# Side-chain preferences at an antibody interface with TrpR, YerC/YecD

The binder covers a largely helical surface of the bacterial protein TrpR, YerC/YecD, where aromatic rings and alanines lie among arginines and acidic side chains.

Target sequence: MELEKQLQSKETRELARAILRLRNEEEALMFFRDLFTLEELADASRRWAVARMLEKKMTFDEIERKTGMSSATIARVNYWIHHGMGGYKLMLKRCS

Starting antibody Fv: VH: EVQLVQSGAEVKKPGASVKVSCKASGYTLTDSIIHWVRQAPGQGLEWIGGIIPDNGYTKYRQKFQGRVTMTADTSTSTVYMELSSLRSEDTAVYYCARDPLFYDDRSEVDLFDVWGQGTLVTVSS VL: DVQVTQSPSSLSASVGDRVTITCRSSQSLLRGGGKNLLSWYLHKPGKAPQLLIYEASNRASGVPDRFSGSGSGTDFTLTISSLQPEDFATYYCMQLYTSPLTFGQGTKVEIK

The predicted pose of the binder on its target:
């Protein structure tokens, strides 16, 4: 799998390094609130919740009922878990 | 080149079942959702349902619930739609359509970008 | 269920005419990130439907620039700026906001 062009950018790498400097939940909330719109943050949060529900082997029907997210969005999160760069798998393991 | 190729026309009697196939080529079937849409003579397009081939998850329009079954065989890159208890009003051209998980530069868009050629199913006494 | 209603049901036009077709949804199709989950398709008898416009205003790959889409929320428009002989067909909008996915009833564009 080739590394995407955006992931190679100086700006993206600098953001990733800034995230590595967060020391606790409170600092992460402060930074994410400043960095993202509330809409972007809510979307990212729901995707992480979907990833955790898929890890727990919840069915798509159950996830749709609990979150209101579309089948297509759930399928995309599932795709990234299995075919992405391994970021979801890594963090699902660390937060288990 | 992405293509969806469907099985040939079918003539059935009321009460029978029909199973239509949709073979994907030019891409990996599990990178998509496959939907089925029909058009009865003189009518518009009607969504029947869809399947996520990667895990077999299906969702059907309520009026078809209990009569339709969609399955996927990822080893042959083929999706199937089976419609049972056929009636004359089920006479239609049946299409499969691709709803890709990602379009162009990994954009998350919802659309039907590639359609099969259609399968005429005729239900007559 | 979300209903989408097209207007007109049919029209007659000549090559070179500007054609406008509207699609109205029973509820907003606007999702977070400013995306309107409505697409437009062209369909000729005996052929597969062809995607023209996605997310209300984006042309699909290979679609001529005479086709344009506009609108947001509940009211959407497909415009053909200069009708060509190959554009005589039936046009459908489809909402992809929620299941069941639903099409408009179609607009048949006929030669005058």
């Amino acid at each position: 799998m080739e590394l995407e062009k955006q992931l190679q950018s100086k700006e993206t790498r600098e953001l990733a390094r800034a995230i590595l400097r967060l020391r606790n939940e409170e600092e992460a909330l402060m930074f994410f609130r400043d960095l993202f719109t509330l809409e972007e943050l809510a979307d990212a949060s729901r995707r992480w919740a979907v990833a955790r529900m898929l890890e727990k082997k919840m069915t798509f029907d159950e996830i749709e009922r609990k979150t209101g997210m579309s089948s297509a969005t759930i399928a995309r999160v599932n795709y990234w878990i299995h075919h992405g760069m391994g970021g979801y798998k890594l963090m699902l393991k660390r937060c288990s | 080149e992405v293509q969806l190729v469907q099985s040939g026309a079918e003539v059935k009697k009321p009460g029978a079942s029909v199973k239509v196939s949709c073979k994907a080529s030019g891409y990996t079937l599990t990178d998509s959702i496959i939907h089925w849409v029909r058009q009865a003579p003189g009518q518009g397009l009607e969504w029947i349902g869809g399947i996520i081939p990667d895990n077999g998850y299906t969702k059907y329009r309520q009026k078809f619930q209990g009569r339709v079954t969609m399955t996927a065989d990822t080893s042959t890159s083929t999706v199937y739609m089976e419609l049972s208890s056929l009636r004359s009003e089920d006479t239609a051209v049946y299409y499969c359509a691709r709803d890709p998980l990602f379009y162009d530069d990994r954009s998350e868009v919802d659309l039907f970008d590639v359609w099969g050629q259609g399968t005429l199913v005729t239900v007559s006494s | 269920d979300v209903q989408v209603t097209q207007s007109p049901s049919s029209l007659s036009a000549s090559v070179g005419d500007r054609v406008t077709i509207t699609c109205r949804s029973s509820q907003s199709l606007l999702r977070g990130g400013g995306k309107n989950l409505l697409s437009w398709y062209l369909h000729k008898p005996g052929k597969a439907p062809q995607l023209l416009i996605y997310e209300a205003s984006n042309r699909a790959s290979g679609v001529p620039d005479r086709f344009s889409g506009s609108g947001s929320g509940t009211d959407f428009t497909l415009t053909i700026s200069s009708l060509q002989p190959e554009d005589f067909a039936t046009y459908y909008c489809m909402q992809l906001y929620t299941s069941p996915l639903t099409f408009g009833q179609g607009t048949k564009v006929e030669i005058k």

Numbering is sequential along each chain. All structures and binding outcomes come from prediction, not measurement. Each step mutates the parent sequence, the best design so far.

## CDR-H2 and the surface around target Phe60

Step 1 changes heavy-chain Ile52 to Phe and Lys59 to Tyr. The isoleucine rests against target Phe60 and Ala75, and the lysine forms a salt bridge with target Glu64. This form is predicted to grip the target far less tightly. It cannot be placed reliably; crowding or the lost charge pair could be responsible.

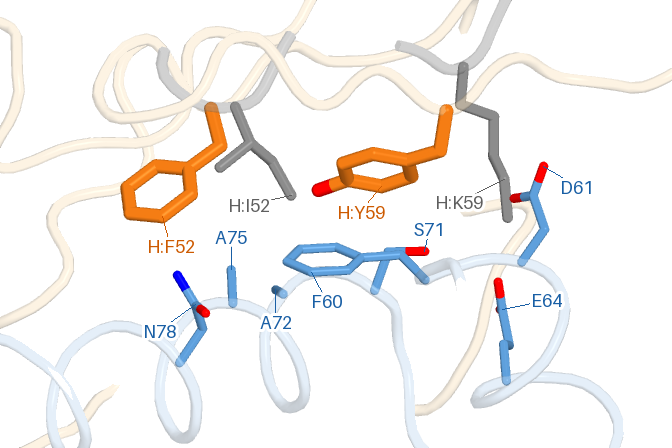
Heavy-chain Ile52 to Phe and Lys59 to Tyr near target Phe60, Glu64 and Ala75, with old side chains gray, new ones orange and target residues blue. These views use one predicted model apiece and draw its polar contacts as dashes; some don't hold up in repeat predictions, and the text doesn't count them.

Step 2 changes heavy-chain Ile52 to Gln, at the same nonpolar contact. Judged against the parent sequence, this confers greatly diminished predicted binding. No dependable arrangement emerges, suggesting that a polar amide suits this patch poorly.

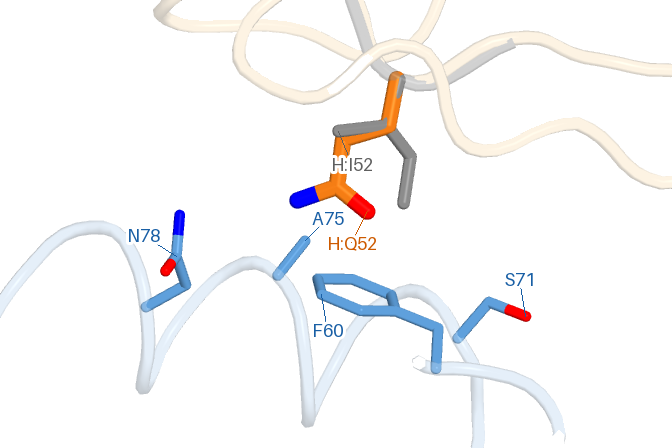
Heavy-chain Ile52 to Gln, overlaid on the parent pose near target Phe60 and Ala75.

## CDR-H3 and neighboring loops around target Arg76

Step 3 changes heavy-chain Asp99 to Gln, at a CDR-H3 position without steady target contact. The prediction marks it as probably a better binder, and the mutation is kept. The glutamine only grazes target Ala72 and Arg76, so contacts explain little; removing the charge may help the loop settle.

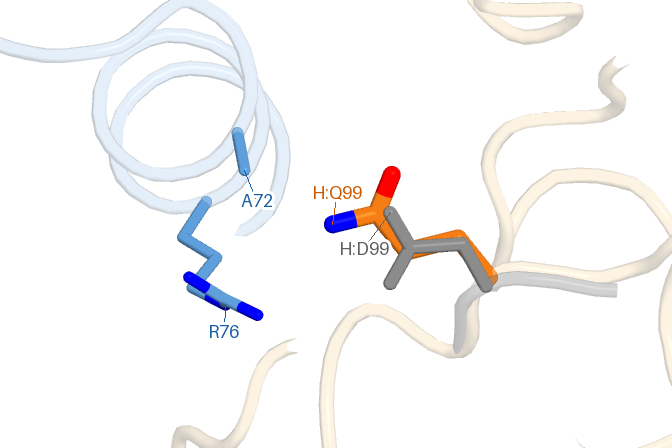
Heavy-chain Asp99 to Gln near target Ala72 and Arg76.

Step 4 changes heavy-chain Asp54 to Ile and Glu108 to Asp. The former hydrogen-bonds to target Asn78; the latter pairs with target Arg47 and lies against Arg76. This form is expected to hold less tightly. The new isoleucine merely brushes target His83, the new aspartate scarcely reaches either arginine, and heavy-chain Arg106 loses its salt bridge to target Glu4. Weakened polar contacts may explain the decline.

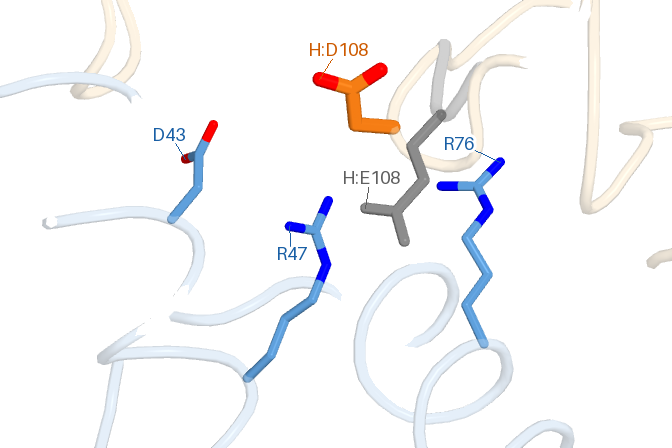
Heavy-chain Glu108 to Asp near target Arg47 and Arg76, with the parent overlaid on the new pose.

Step 5 changes heavy-chain Arg106 to Phe and light-chain Gly33 to Phe. The arginine pairs with target Glu4, while the glycine, in CDR-L1, hydrogen-bonds through its backbone to target Glu39. Against the parent sequence, the pair confers improved predicted binding, and both are kept. Heavy-chain Phe106 meets target Trp80; light-chain Phe33 retains the backbone bond and lies across target Glu39, Glu40 and Asp43. Either ring may help by burying more surface.

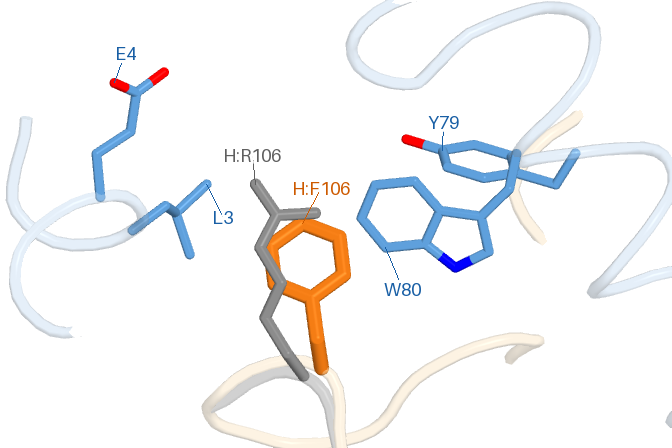
Heavy-chain Arg106 to Phe near target Glu4, Tyr79 and Trp80.

Step 6 changes heavy-chain Ile33 to Met and Leu101 to Glu. The isoleucine, in CDR-H1, touches target Ala72; the leucine nestles among target Ala75, Arg76 and Tyr79. The prediction indicates a much worse binder, with no reliable placement. Burying a carboxylate where leucine sat is plausibly costly, although the methionine may contribute.

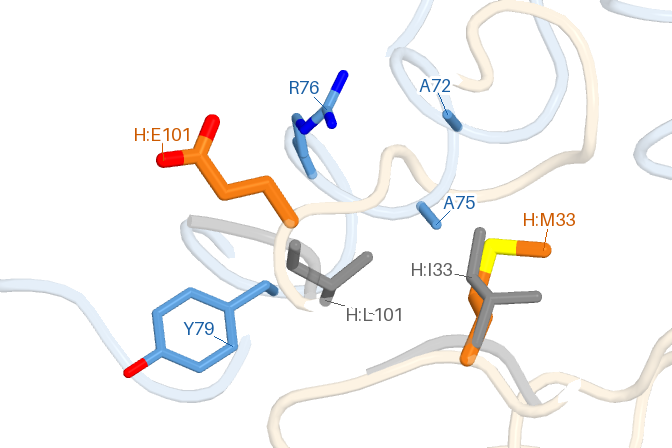
Heavy-chain Ile33 to Met and Leu101 to Glu, overlaid on the parent pose near target Ala72, Ala75, Arg76 and Tyr79.

## The light-chain loops and the aromatic patch

Step 7 changes light-chain Leu96 to Ala, at a CDR-L3 position lacking steady target contact. This form is predicted to grip less tightly. The alanine also makes no steady contact, so the cause may be indirect, such as lost support for neighboring loops.

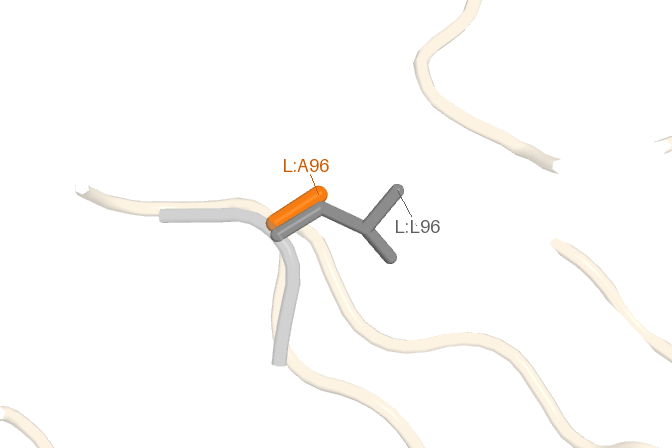
Light-chain Leu96 to Ala, with no target residue close enough to draw.

Step 8 changes heavy-chain Asp31 to Arg and Phe106 to Ile. The aspartate grazes target Tyr79, and the phenylalanine rests on target Trp80. Relative to the parent sequence, predicted binding is about unchanged, and neither mutation is kept. The arginine lies against target Tyr79 and hydrogen-bonds to it, whereas the isoleucine only brushes target Met1. A gain may offset a loss.

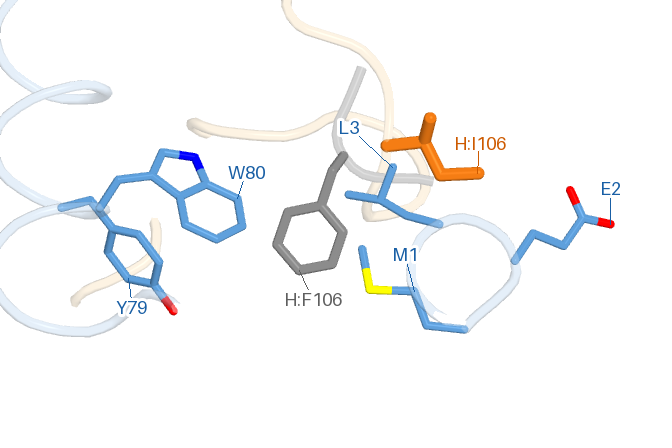
Heavy-chain Phe106 to Ile near target Met1, Tyr79 and Trp80.

Step 9 changes heavy-chain Gln99 to Glu and light-chain Phe33 to Gly. The glutamine skims target Ala72 and Arg76, and the ring covers target Glu39, Glu40 and Asp43. The computed result is probably a worse binder. The glutamate touches just as lightly, and the glycine retains only the backbone bond. Lost packing, restored negative charge or both could matter.

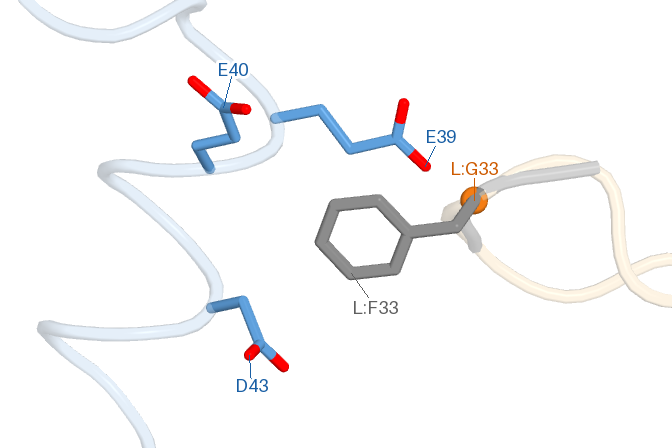
Light-chain Phe33 to Gly near target Glu39, Glu40 and Asp43.

Step 10 changes heavy-chain Phe102 to Tyr and Phe106 to His. Both rings contact target Trp80, and the first also meets target Arg76 and Tyr79. This form has a looser modelled grip. The tyrosine preserves its contacts, but the histidine lies against target Leu3 instead. The aromatic patch may prefer less polar rings.

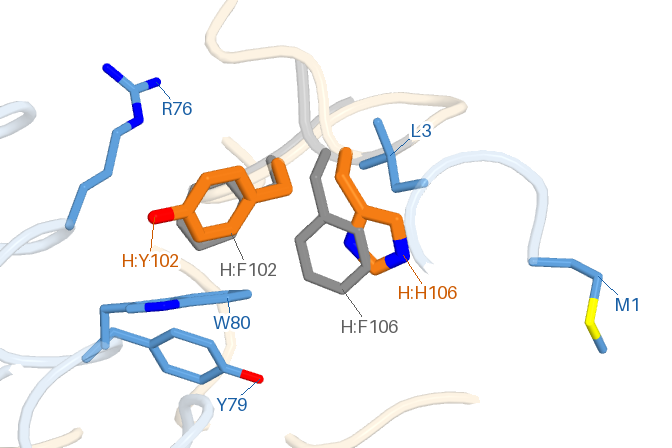
Heavy-chain Phe102 to Tyr and Phe106 to His near target Leu3, Arg76, Tyr79 and Trp80.

## The center of the interface and its flanks

Step 11 changes heavy-chain Pro100 to Ala and Leu101 to Ile. The proline grazes target Arg76, while the leucine spans target Ala75, Arg76 and Tyr79. Judged against the parent sequence, these confer sharply diminished predicted binding. Both new residues reach only target Arg76, suggesting that isoleucine, which branches nearer the backbone, fills the site poorly.

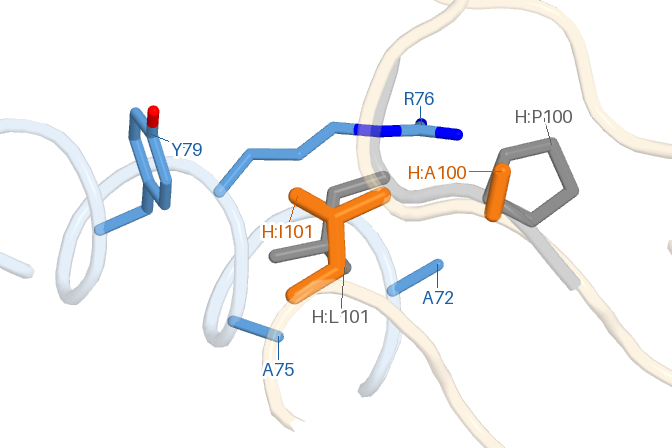
Heavy-chain Pro100 to Ala and Leu101 to Ile near target Ala75, Arg76 and Tyr79.

Step 12 changes heavy-chain Asp54 to Ser and Leu111 to Glu, plus light-chain Leu96 to Ala. Only the aspartate has a steady partner, target Asn78. The prediction points to a far worse binder. None of the new residues holds the target steadily, the pose shifts, and heavy-chain Phe102 and Phe106 leave target Trp80, perhaps because loop support changes.

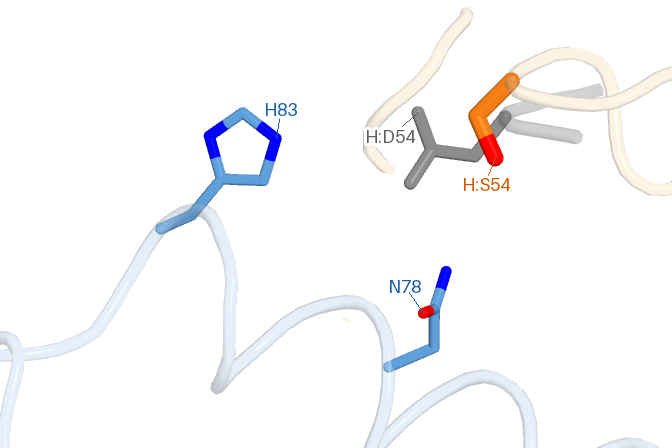
Heavy-chain Asp54 to Ser near target Asn78 and His83.

Step 13 changes heavy-chain Glu108 to Asp and light-chain Phe33 to His. The glutamate engages target Arg47 and Arg76, and the ring covers target Glu39, Glu40 and Asp43. This form is predicted to grip far less tightly. The aspartate keeps both contacts here; the histidine keeps the backbone bond but rests only against target Glu40. Reduced packing may contribute, though it hardly explains so large a drop.

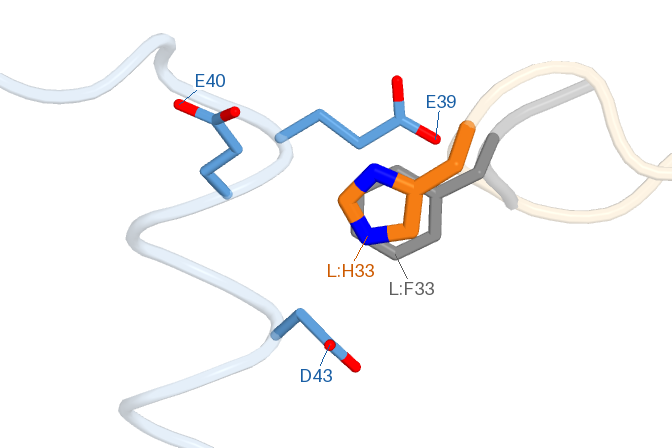
Light-chain Phe33 to His near target Glu39, Glu40 and Asp43.

Step 14 changes heavy-chain Asp54 to Ser, Tyr103 to Asn and Leu111 to Glu. Only the aspartate makes steady contact, with target Asn78. Against the parent sequence, the trio confers improved predicted binding and is kept. No new residue contacts the target steadily, so the benefit is presumably indirect. Two mutations are shared with step 12, implying that heavy-chain Asn103, retained light-chain Leu96 or both make the difference.

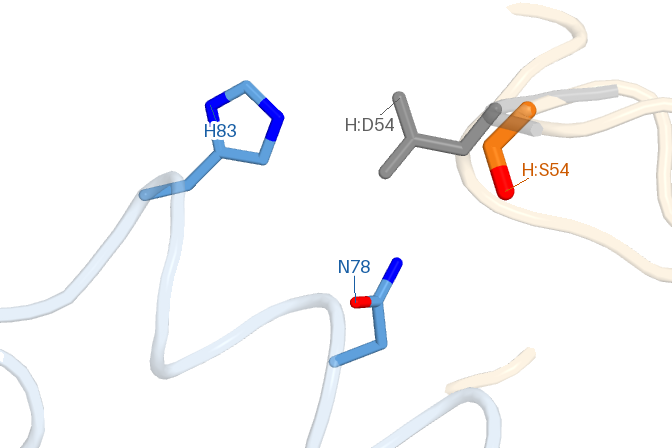
Heavy-chain Asp54 to Ser beside target Asn78 and His83.

Step 15 changes heavy-chain Leu101 to Ile and Phe106 to Arg. The leucine contacts target Ala75, Arg76 and Tyr79, and the ring now touches target Tyr79 and Trp80. The computed result is probably a much worse binder. The arginine pairs with target Glu4, touches Trp80 and bonds to the His83 backbone, but the isoleucine loses target Ala75 and light-chain Phe33 releases target Glu39. The added polar contacts apparently fail to compensate.

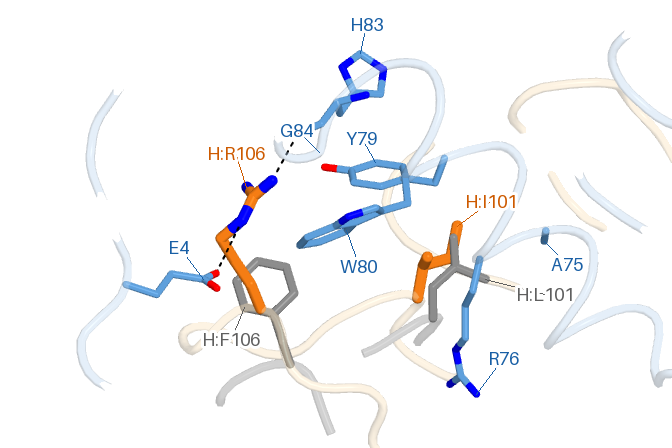
Heavy-chain Leu101 to Ile and Phe106 to Arg near target Glu4, Ala75, Trp80 and His83.

Step 16 changes heavy-chain Leu101 to Ile alone, amid target Ala75, Arg76 and Tyr79. This form is expected to hold far less tightly. The isoleucine keeps only target Arg76, and light-chain Phe33 loses its packing against target Glu39. Because the two side chains are isomers, shape is the likely cause, and it could account for much of steps 11 and 15.

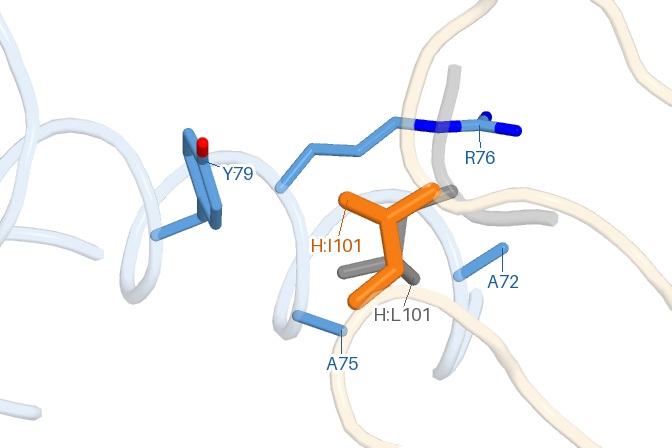
Heavy-chain Leu101 to Ile near target Ala75, Arg76 and Tyr79.

Step 17 changes heavy-chain Tyr57 to Thr and Leu101 to Ile, plus light-chain Phe33 to Ile. The tyrosine lies against target Phe60 and hydrogen-bonds to Asp61; the others meet the patches around target Arg76 and Glu39. Compared with the parent sequence, predicted binding is greatly diminished. No trustworthy pose results, and since the leucine mutation is damaging alone, the others cannot be judged.

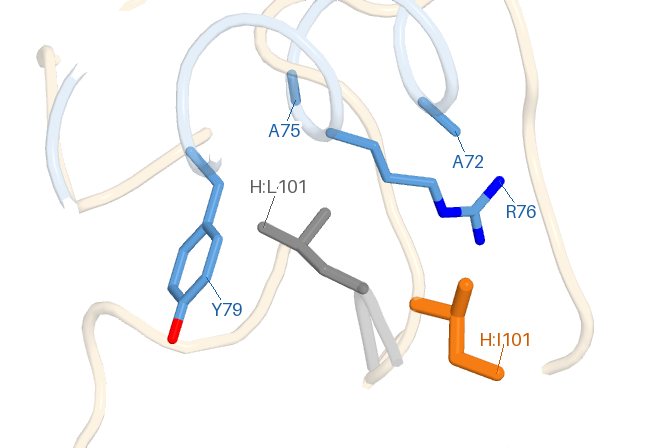
Heavy-chain Leu101 to Ile, overlaid on the parent pose near target Ala75, Arg76 and Tyr79.

Step 18 changes heavy-chain Asp105 to Gln and Glu108 to Asn. The aspartate has no steady partner, whereas the glutamate engages target Arg47 and Arg76. The prediction indicates a far worse binder. In a shifted pose, the glutamine reaches target Arg47, Arg76 and Trp80, but the asparagine makes no steady contact and heavy-chain Phe102 leaves target Arg76 and Trp80. The lost salt bridge may have helped position the loop.

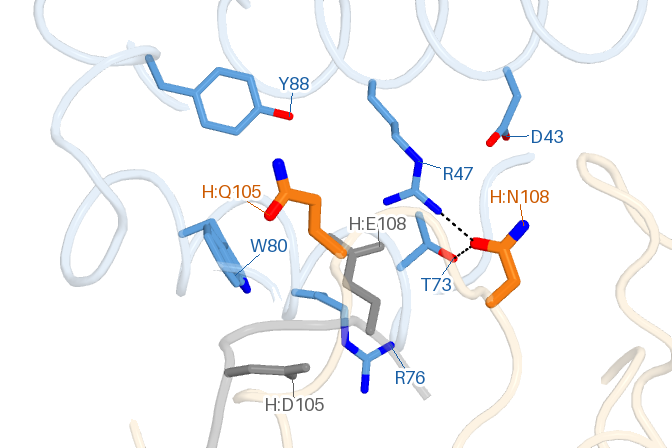
Heavy-chain Asp105 to Gln and Glu108 to Asn near target Arg47, Arg76 and Trp80, with the parent overlaid on the new pose.

## The whole interface

The best design arises in step 14 and carries heavy-chain Ser54, Gln99, Asn103, Phe106 and Glu111 with light-chain Phe33. It is predicted to bind far better than the starting design, with moderate confidence in the modelled interface.

Final sequence: VH: EVQLVQSGAEVKKPGASVKVSCKASGYTLTDSIIHWVRQAPGQGLEWIGGIIPSNGYTKYRQKFQGRVTMTADTSTSTVYMELSSLRSEDTAVYYCARQPLFNDDFSEVDEFDVWGQGTLVTVSS VL: DVQVTQSPSSLSASVGDRVTITCRSSQSLLRGFGKNLLSWYLHKPGKAPQLLIYEASNRASGVPDRFSGSGSGTDFTLTISSLQPEDFATYYCMQLYTSPLTFGQGTKVEIK

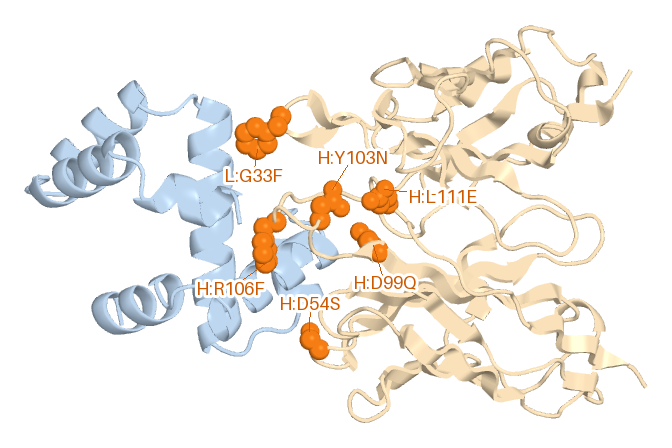
The final complex, with the target pale blue, the binder pale orange and side chains that differ from the start as orange spheres.

The predictions favor a CDR-H3 that surrounds target Arg76, Tyr79 and Trp80 with heavy-chain Leu101, Phe102 and Phe106, while heavy-chain Glu108 and Asp110 pair with target Arg47 and Arg76, respectively. On one flank, heavy-chain Ile52 and Tyr57 cover target Phe60, and heavy-chain Lys59 complements target Glu64. On the other, light-chain Phe33 spreads over the acidic patch. Neutral heavy-chain Gln99 and nonpolar light-chain Leu96 appear to help indirectly.

The clearest substitutions to avoid are isoleucine at heavy-chain 101, glutamine at heavy-chain 52 and alanine at light-chain 96, each predicted to weaken binding alone. Less certainly, because the mutations occur only in combination, the predictions also disfavor making the interface phenylalanines more polar and shortening or neutralizing heavy-chain Glu108.